# Designing a minibinder against a SnoaL-like protein

The target is a SnoaL-like domain-containing protein from Bacteroidota.

Target sequence: MQTKEELRNLIDAYAYLGDEKKISEQMGLFTPDATYKVYMNGNLVAETVGTQNLEHEFNGHASQVKTYFTLNGQHTVKIDGASATGVSFSQIKMIRGSEGPDVLTDYSVKYEDTYVLENGKWFIKARIGHFVIVEARPLAQ

Starting minibinder sequence: SIEELLKEFDYSYEGFDVNVTVSYSEEEGLILRMYLNGNVLMSFYPQIKREDIDYLEEALIEAGKDFADMAIDDIIHGIQ

All structures and binding effects here are computed estimates, and none has been tested by experiment.

## The binder's tail and strands

Q: The starting binder is our first working design. In its C-terminal tail, I76 only grazes the target's E57. What does I76M do?

A: Predicted affinity is about the same, so I76 stays. Methionine also just brushes E57, suggesting that neither side chain contributes much.

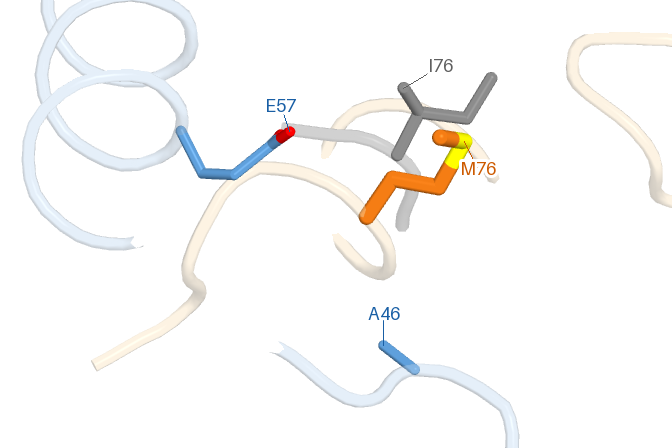
I76M is shown near target A46 and E57, with the old side chain gray, the new one orange and target residues blue. Only one of the repeated predictions is pictured each time, with dashes for its possible hydrogen bonds; the text counts only contacts that most of the models share.

Q: On a binder strand, V40 hydrogen-bonds through its backbone to the target's N41. Does V40Y make a difference?

A: The variant scores level with the working design and is set aside. Tyrosine keeps the backbone bond, which needs no particular side chain, and its ring adds no contact.

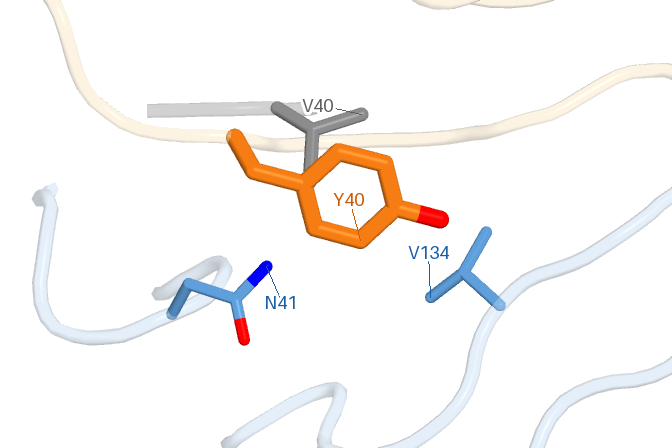
V40Y is shown with target N41 and V134.

Q: L36, on another binder strand, rests against the target's N43. What happens with L36A?

A: It is predicted to bind about as well, and L36 remains. Alanine hardly reaches N43, so the leucine's contact is probably worth little.

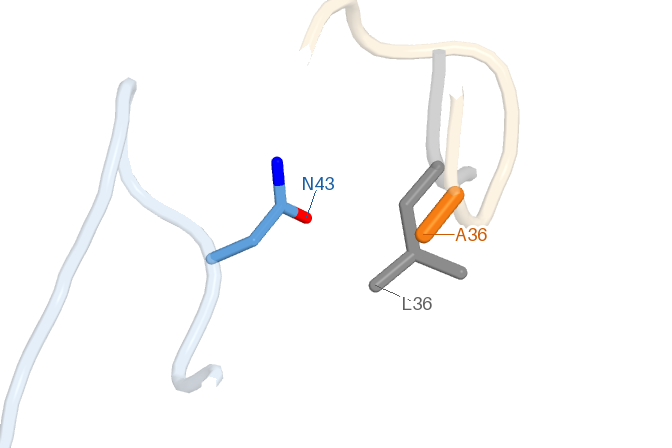
L36A is shown beside target N43.

Q: The binder's strand residue Y45 lies against target E135 and pairs its backbone with target A136. How does Y45L fare?

A: Predicted binding is essentially unchanged, and we keep Y45. Leucine preserves both interactions, while binder M70 picks up a contact with target V103. The aromatic ring appears dispensable.

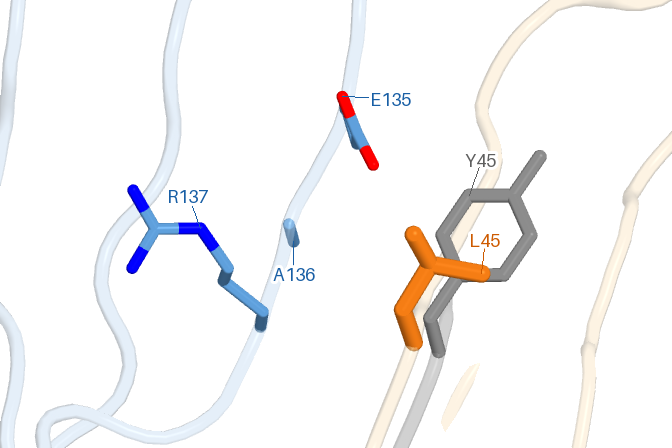
Y45L is shown with target E135, A136 and R137.

Q: On the same binder strand, S43 also pairs its backbone with target A136. What follows from S43K?

A: The prediction hardly moves, so the change is dropped. Lysine maintains the pairing and forms no salt bridge. This stretch seems to hold on mainly through its main chain, as neighboring β-strands do.

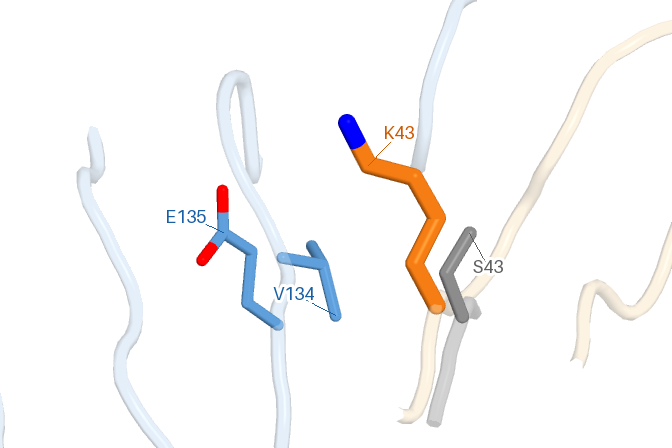
S43K is shown with target V134 and E135.

## The binder's loops

Q: In the binder's tail, H77 leans on G60 and H61 of a target helix. What is the effect of H77A?

A: Predicted affinity is similar, and H77 stays. Alanine leaves G60 but still touches H61 and bonds to it through the backbone. Nearby, binder I76 gains a backbone bond to H61, and binder D74 trades its bond to H61 for one to target T105. These adjustments may offset the missing ring.

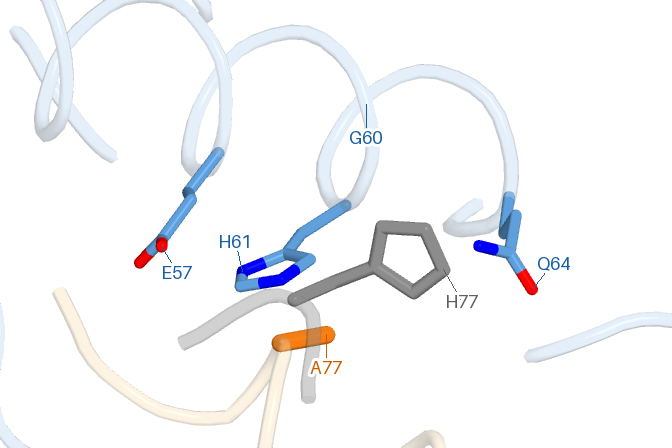
H77A is shown with target E57, G60, H61 and Q64.

Q: The binder's tail residue I79 nestles against target M40, Y107 and F131, with a backbone hydrogen bond to Y36. What about I79Y?

A: It scores alongside the working design and is not adopted. Tyrosine contacts target Y36, V38, A46, F58, H61 and F131, and hydrogen-bonds to E57 and, by its backbone, H61. However, the Y36 bond and the M40 and Y107 contacts disappear, so gains and losses may cancel.

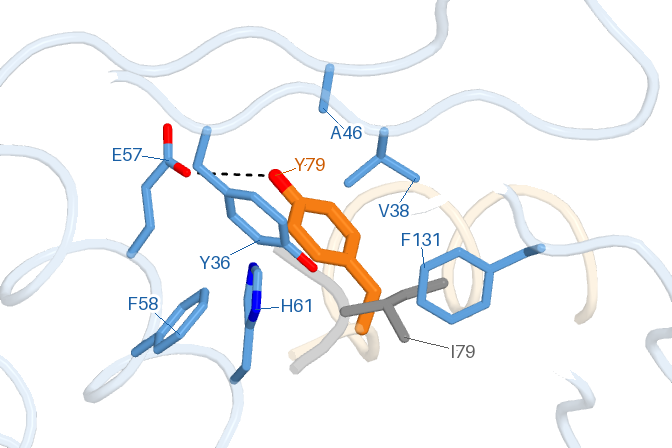
I79Y is shown among target Y36, V38, A46, E57, F58, H61 and F131.

Q: What if that isoleucine, against target M40, Y107 and F131, becomes tryptophan in I79W?

A: The model predicts no real change in binding, so I79 remains. Tryptophan occupies much the same site as tyrosine and also reaches target L54. It too gives up the Y36 bond, while binder D74 loses its bonds to target H61 and Y107. A broader footprint need not mean higher predicted affinity.

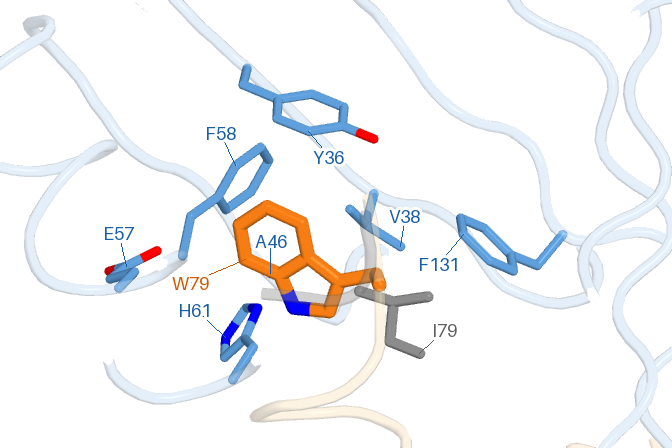
I79W is shown among target Y36, V38, A46, E57, F58, H61 and F131.

Q: L56, in another binder loop, has no consistent contact with the target. Does L56S matter?

A: Predicted binding holds steady, and the leucine is retained. Serine makes no lasting contact either, as expected away from the interface.

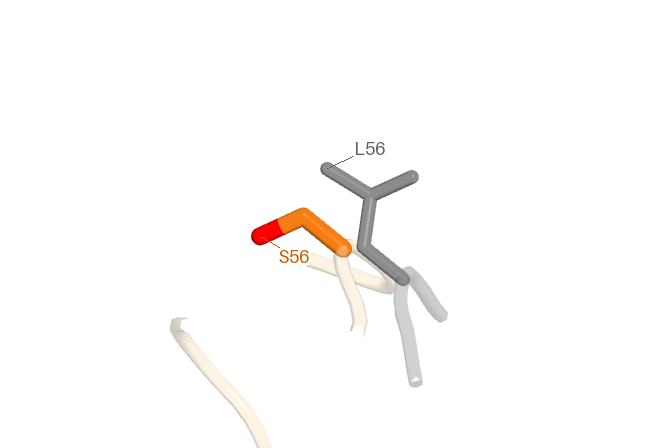
L56S is shown with no target residue near enough to draw.

## The binder's helix and tail

Q: M70, on the binder's helix, lies against the target's R96. What does M70F do?

A: It is predicted to bind better, and M70F enters the working design. Phenylalanine keeps the R96 contact, adds a backbone hydrogen bond to that residue and reaches target V103. A flat, rigid ring probably fits between arginine and valine better than flexible methionine does.

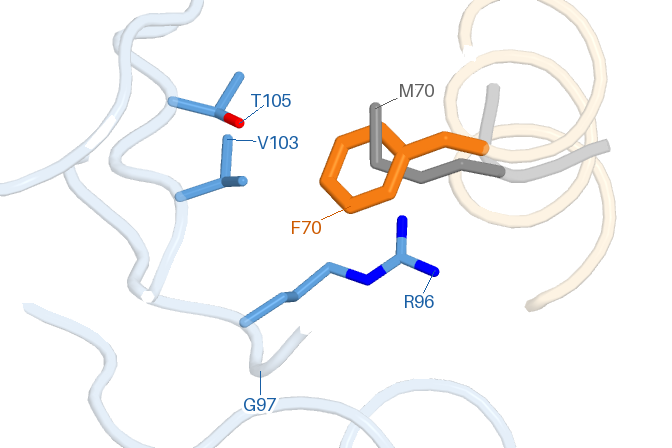
M70F is shown with target R96, G97, V103 and T105.

Q: The binder's C-terminal Q80 touches target F58 and Y68, and its backbone hydrogen-bonds to Y14, Y36 and Y111. Does Q80I suit these aromatic surroundings?

A: Predicted affinity is lower, so Q80 stays. Isoleucine contacts Y14, F58 and Y68, but the backbone bonds vanish, and binder Q47 parts from target P138. Tyrosines offer hydroxyls as well as rings, and a branched hydrophobic residue may position the chain end poorly for them.

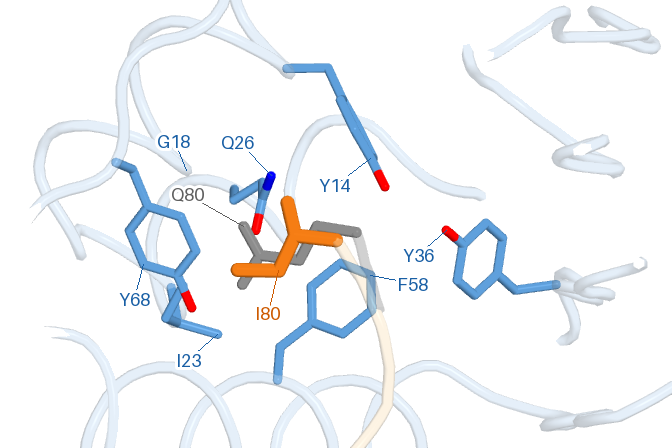
Q80I is shown with target Y14, G18, I23, Q26, Y36, F58 and Y68.

Q: G78, in the binder's tail, only skims target E57, F58 and H61. What comes of G78A?

A: This change is predicted to boost binding greatly and joins M70F in the working design. Alanine sits against target Y36 and E57, with a backbone bond to E57. Binder D73, D74 and H77 gain hydrogen bonds to target Q64, H61 and E57, respectively, although H77 loses its backbone pairing with H61 and Q80 its bond to target Y14. The methyl group likely fills a small gap, and replacing flexible glycine may steady the tail.

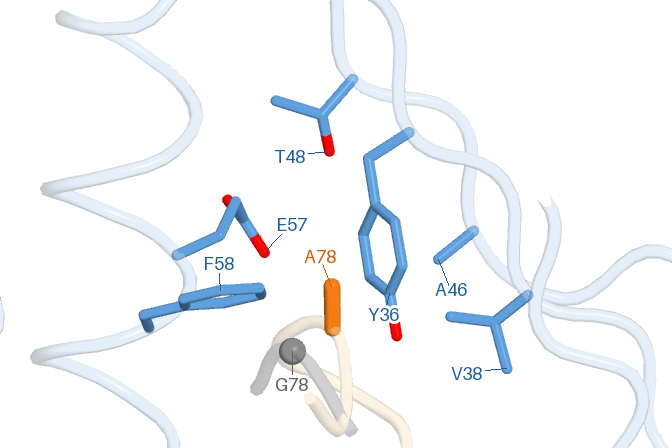
G78A is shown with target Y36, V38, A46, T48, E57 and F58.

Q: D74, on the binder's helix, forms a salt bridge with target R96 and hydrogen-bonds to H61 and Y107. How does the longer acid in D74E compare?

A: It scores below the working design, and we keep D74. Glutamate preserves those interactions and also presses against H61 and Y107, while binder F16 loses touch with target V45. The local contacts do not explain the decline, though the extra length could shift the binder's seating.

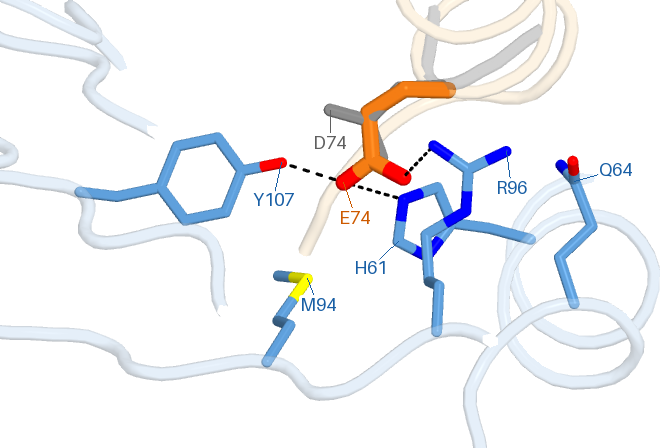
D74E is shown with target H61, Q64, M94, R96 and Y107.

Q: Binder Q80 now touches target Y14, G18 and F58, and hydrogen-bonds to Q26 and, through its backbone, Y111. What happens with Q80L?

A: The variant is predicted to bind far worse and is discarded. Leucine keeps the Y111 bond but lies against target Y68, leaving glutamine's other partners, and binder I79 loses target M40. Like isoleucine, it has no polar tip for Q26, which may help unseat the tail.

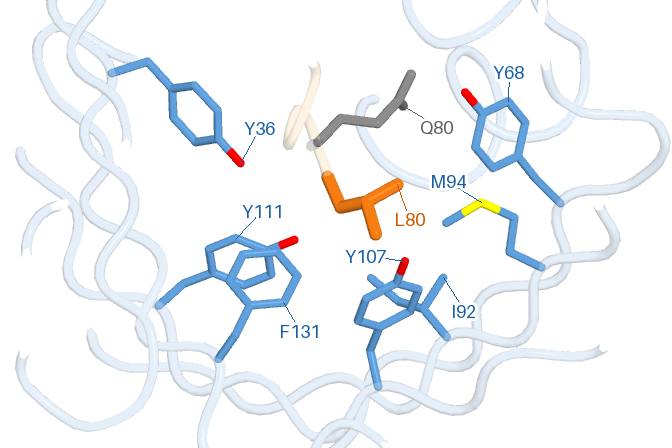
Q80L is shown with target Y36, Y68, I92, M94, Y107, Y111 and F131.

Q: Binder D74 links target R96, H61 and Y107. What does an aromatic residue do there, in D74Y?

A: Predicted affinity is much lower, so aspartate remains. The model cannot place this binder with confidence, leaving no reliable contacts to read. Tyrosine removes the charge that pairs with R96 and adds bulk; together with D74E, this suggests a site suited to a short acid.

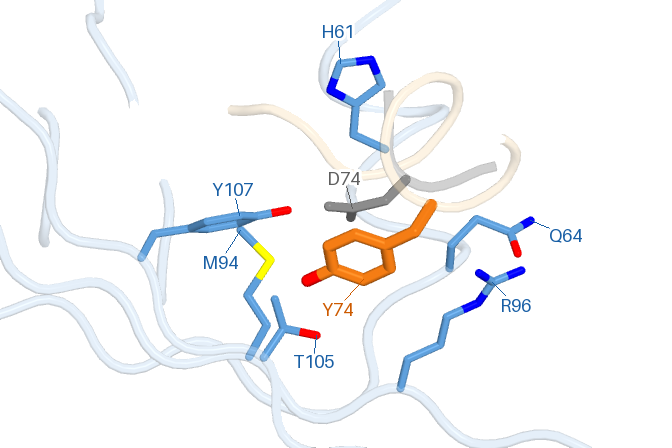
D74Y is shown with target H61, Q64, M94, R96, T105 and Y107.

## The loop after the paired strand, and the tail

Q: P46, just past the binder strand that pairs with target A136, makes only glancing contact with target P138. What is the result of P46G?

A: It is predicted to diminish binding sharply, and P46 is kept. Glycine grazes P138 just as proline does. Elsewhere, binder M42, F44 and F70 gain contacts, while F16 and I79 lose target V45 and M40, respectively. The position's own contact cannot explain the drop; proline's rigidity may hold the loop and strand in shape.

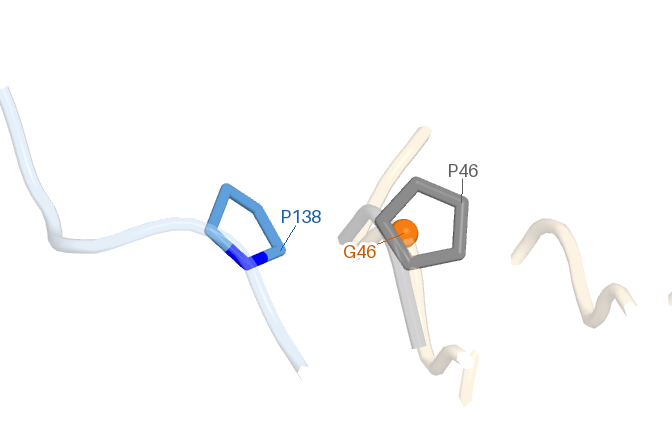
P46G is shown beside target P138.

Q: Binder Q80 reaches target Q26 and rests on Y14, G18 and F58. How does a small polar residue fare, in Q80S?

A: Predicted binding is worse, so glutamine stays. Serine touches F58 and makes backbone bonds to target Y14 and Y111, but misses Q26 and G18. Taken with the isoleucine and leucine trials, this suggests that the site needs both reach and polarity.

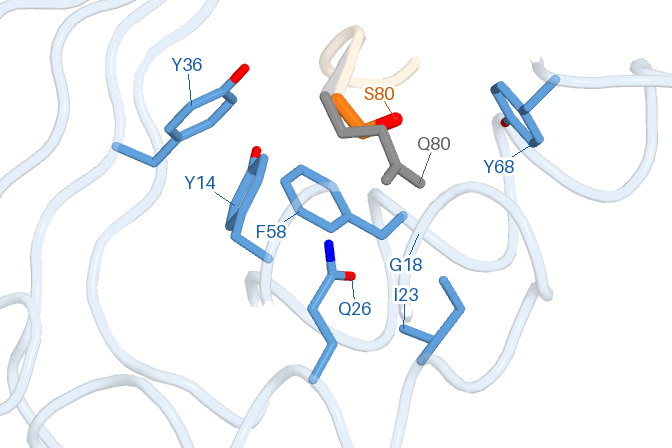
Q80S is shown with target Y14, G18, I23, Q26, Y36, F58 and Y68.

Q: Binder I79 now contacts target M40, H61 and F131, with its backbone bonded to Y36. What does I79M do?

A: The variant scores below the working design and is not carried forward. Methionine touches target V38, M40, Y107 and F131 but loses the Y36 bond, and binder D73 and D74 lose their backbone bonds to target Q64 and H61. The aromatic replacements, tried on the starting design, also lost the Y36 bond but gained one to H61 and wider contact. Methionine seems to offer less compensation.

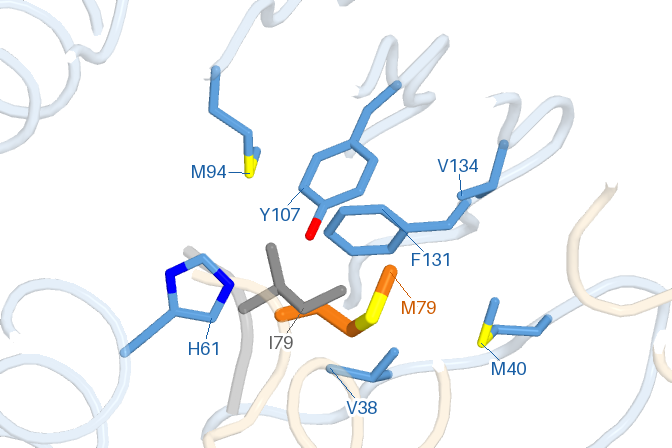
I79M is shown with target V38, M40, H61, M94, Y107, F131 and V134.

## What this target wants

The best design carries M70F/G78A and is predicted to bind far better than the start, with a confidently modeled interface.

Its sequence is: SIEELLKEFDYSYEGFDVNVTVSYSEEEGLILRMYLNGNVLMSFYPQIKREDIDYLEEALIEAGKDFADFAIDDIIHAIQ

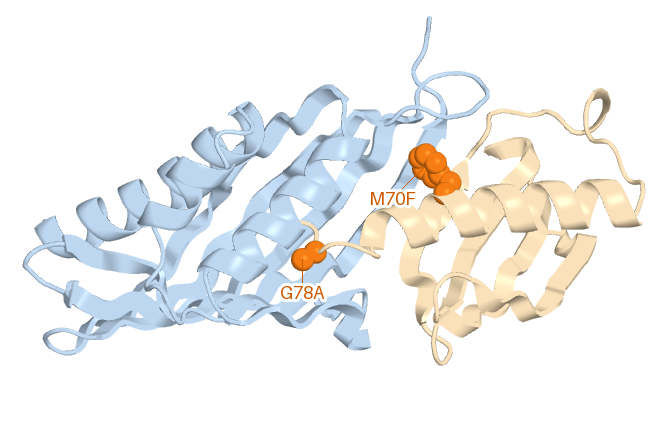
The final complex is shown with the target pale blue, the binder pale orange and the changed side chains as orange spheres.

The predictions favor a binder whose helix and tail fit the target closely. They prefer phenylalanine at binder position 70, against target R96 and V103, and a short acid at 74, linking R96, H61 and Y107. Position 78 does well with a small methyl group beside target Y36 and E57. Isoleucine suits 79, against target M40 and F131, although aromatics match it in the starting design. Position 80 favors long, polar glutamine, reaching target Q26.

Binder residues 40 to 45 add backbone bonds to target N41, V134 and A136, and the side chains tried at 40, 43 and 45 make little predicted difference. The same holds for the changes at 36, 56, 76 and 77. The predictions argue against glycine at 46 or 78, longer or bulkier residues at 74, methionine at 79, and hydrophobic or short residues at 80.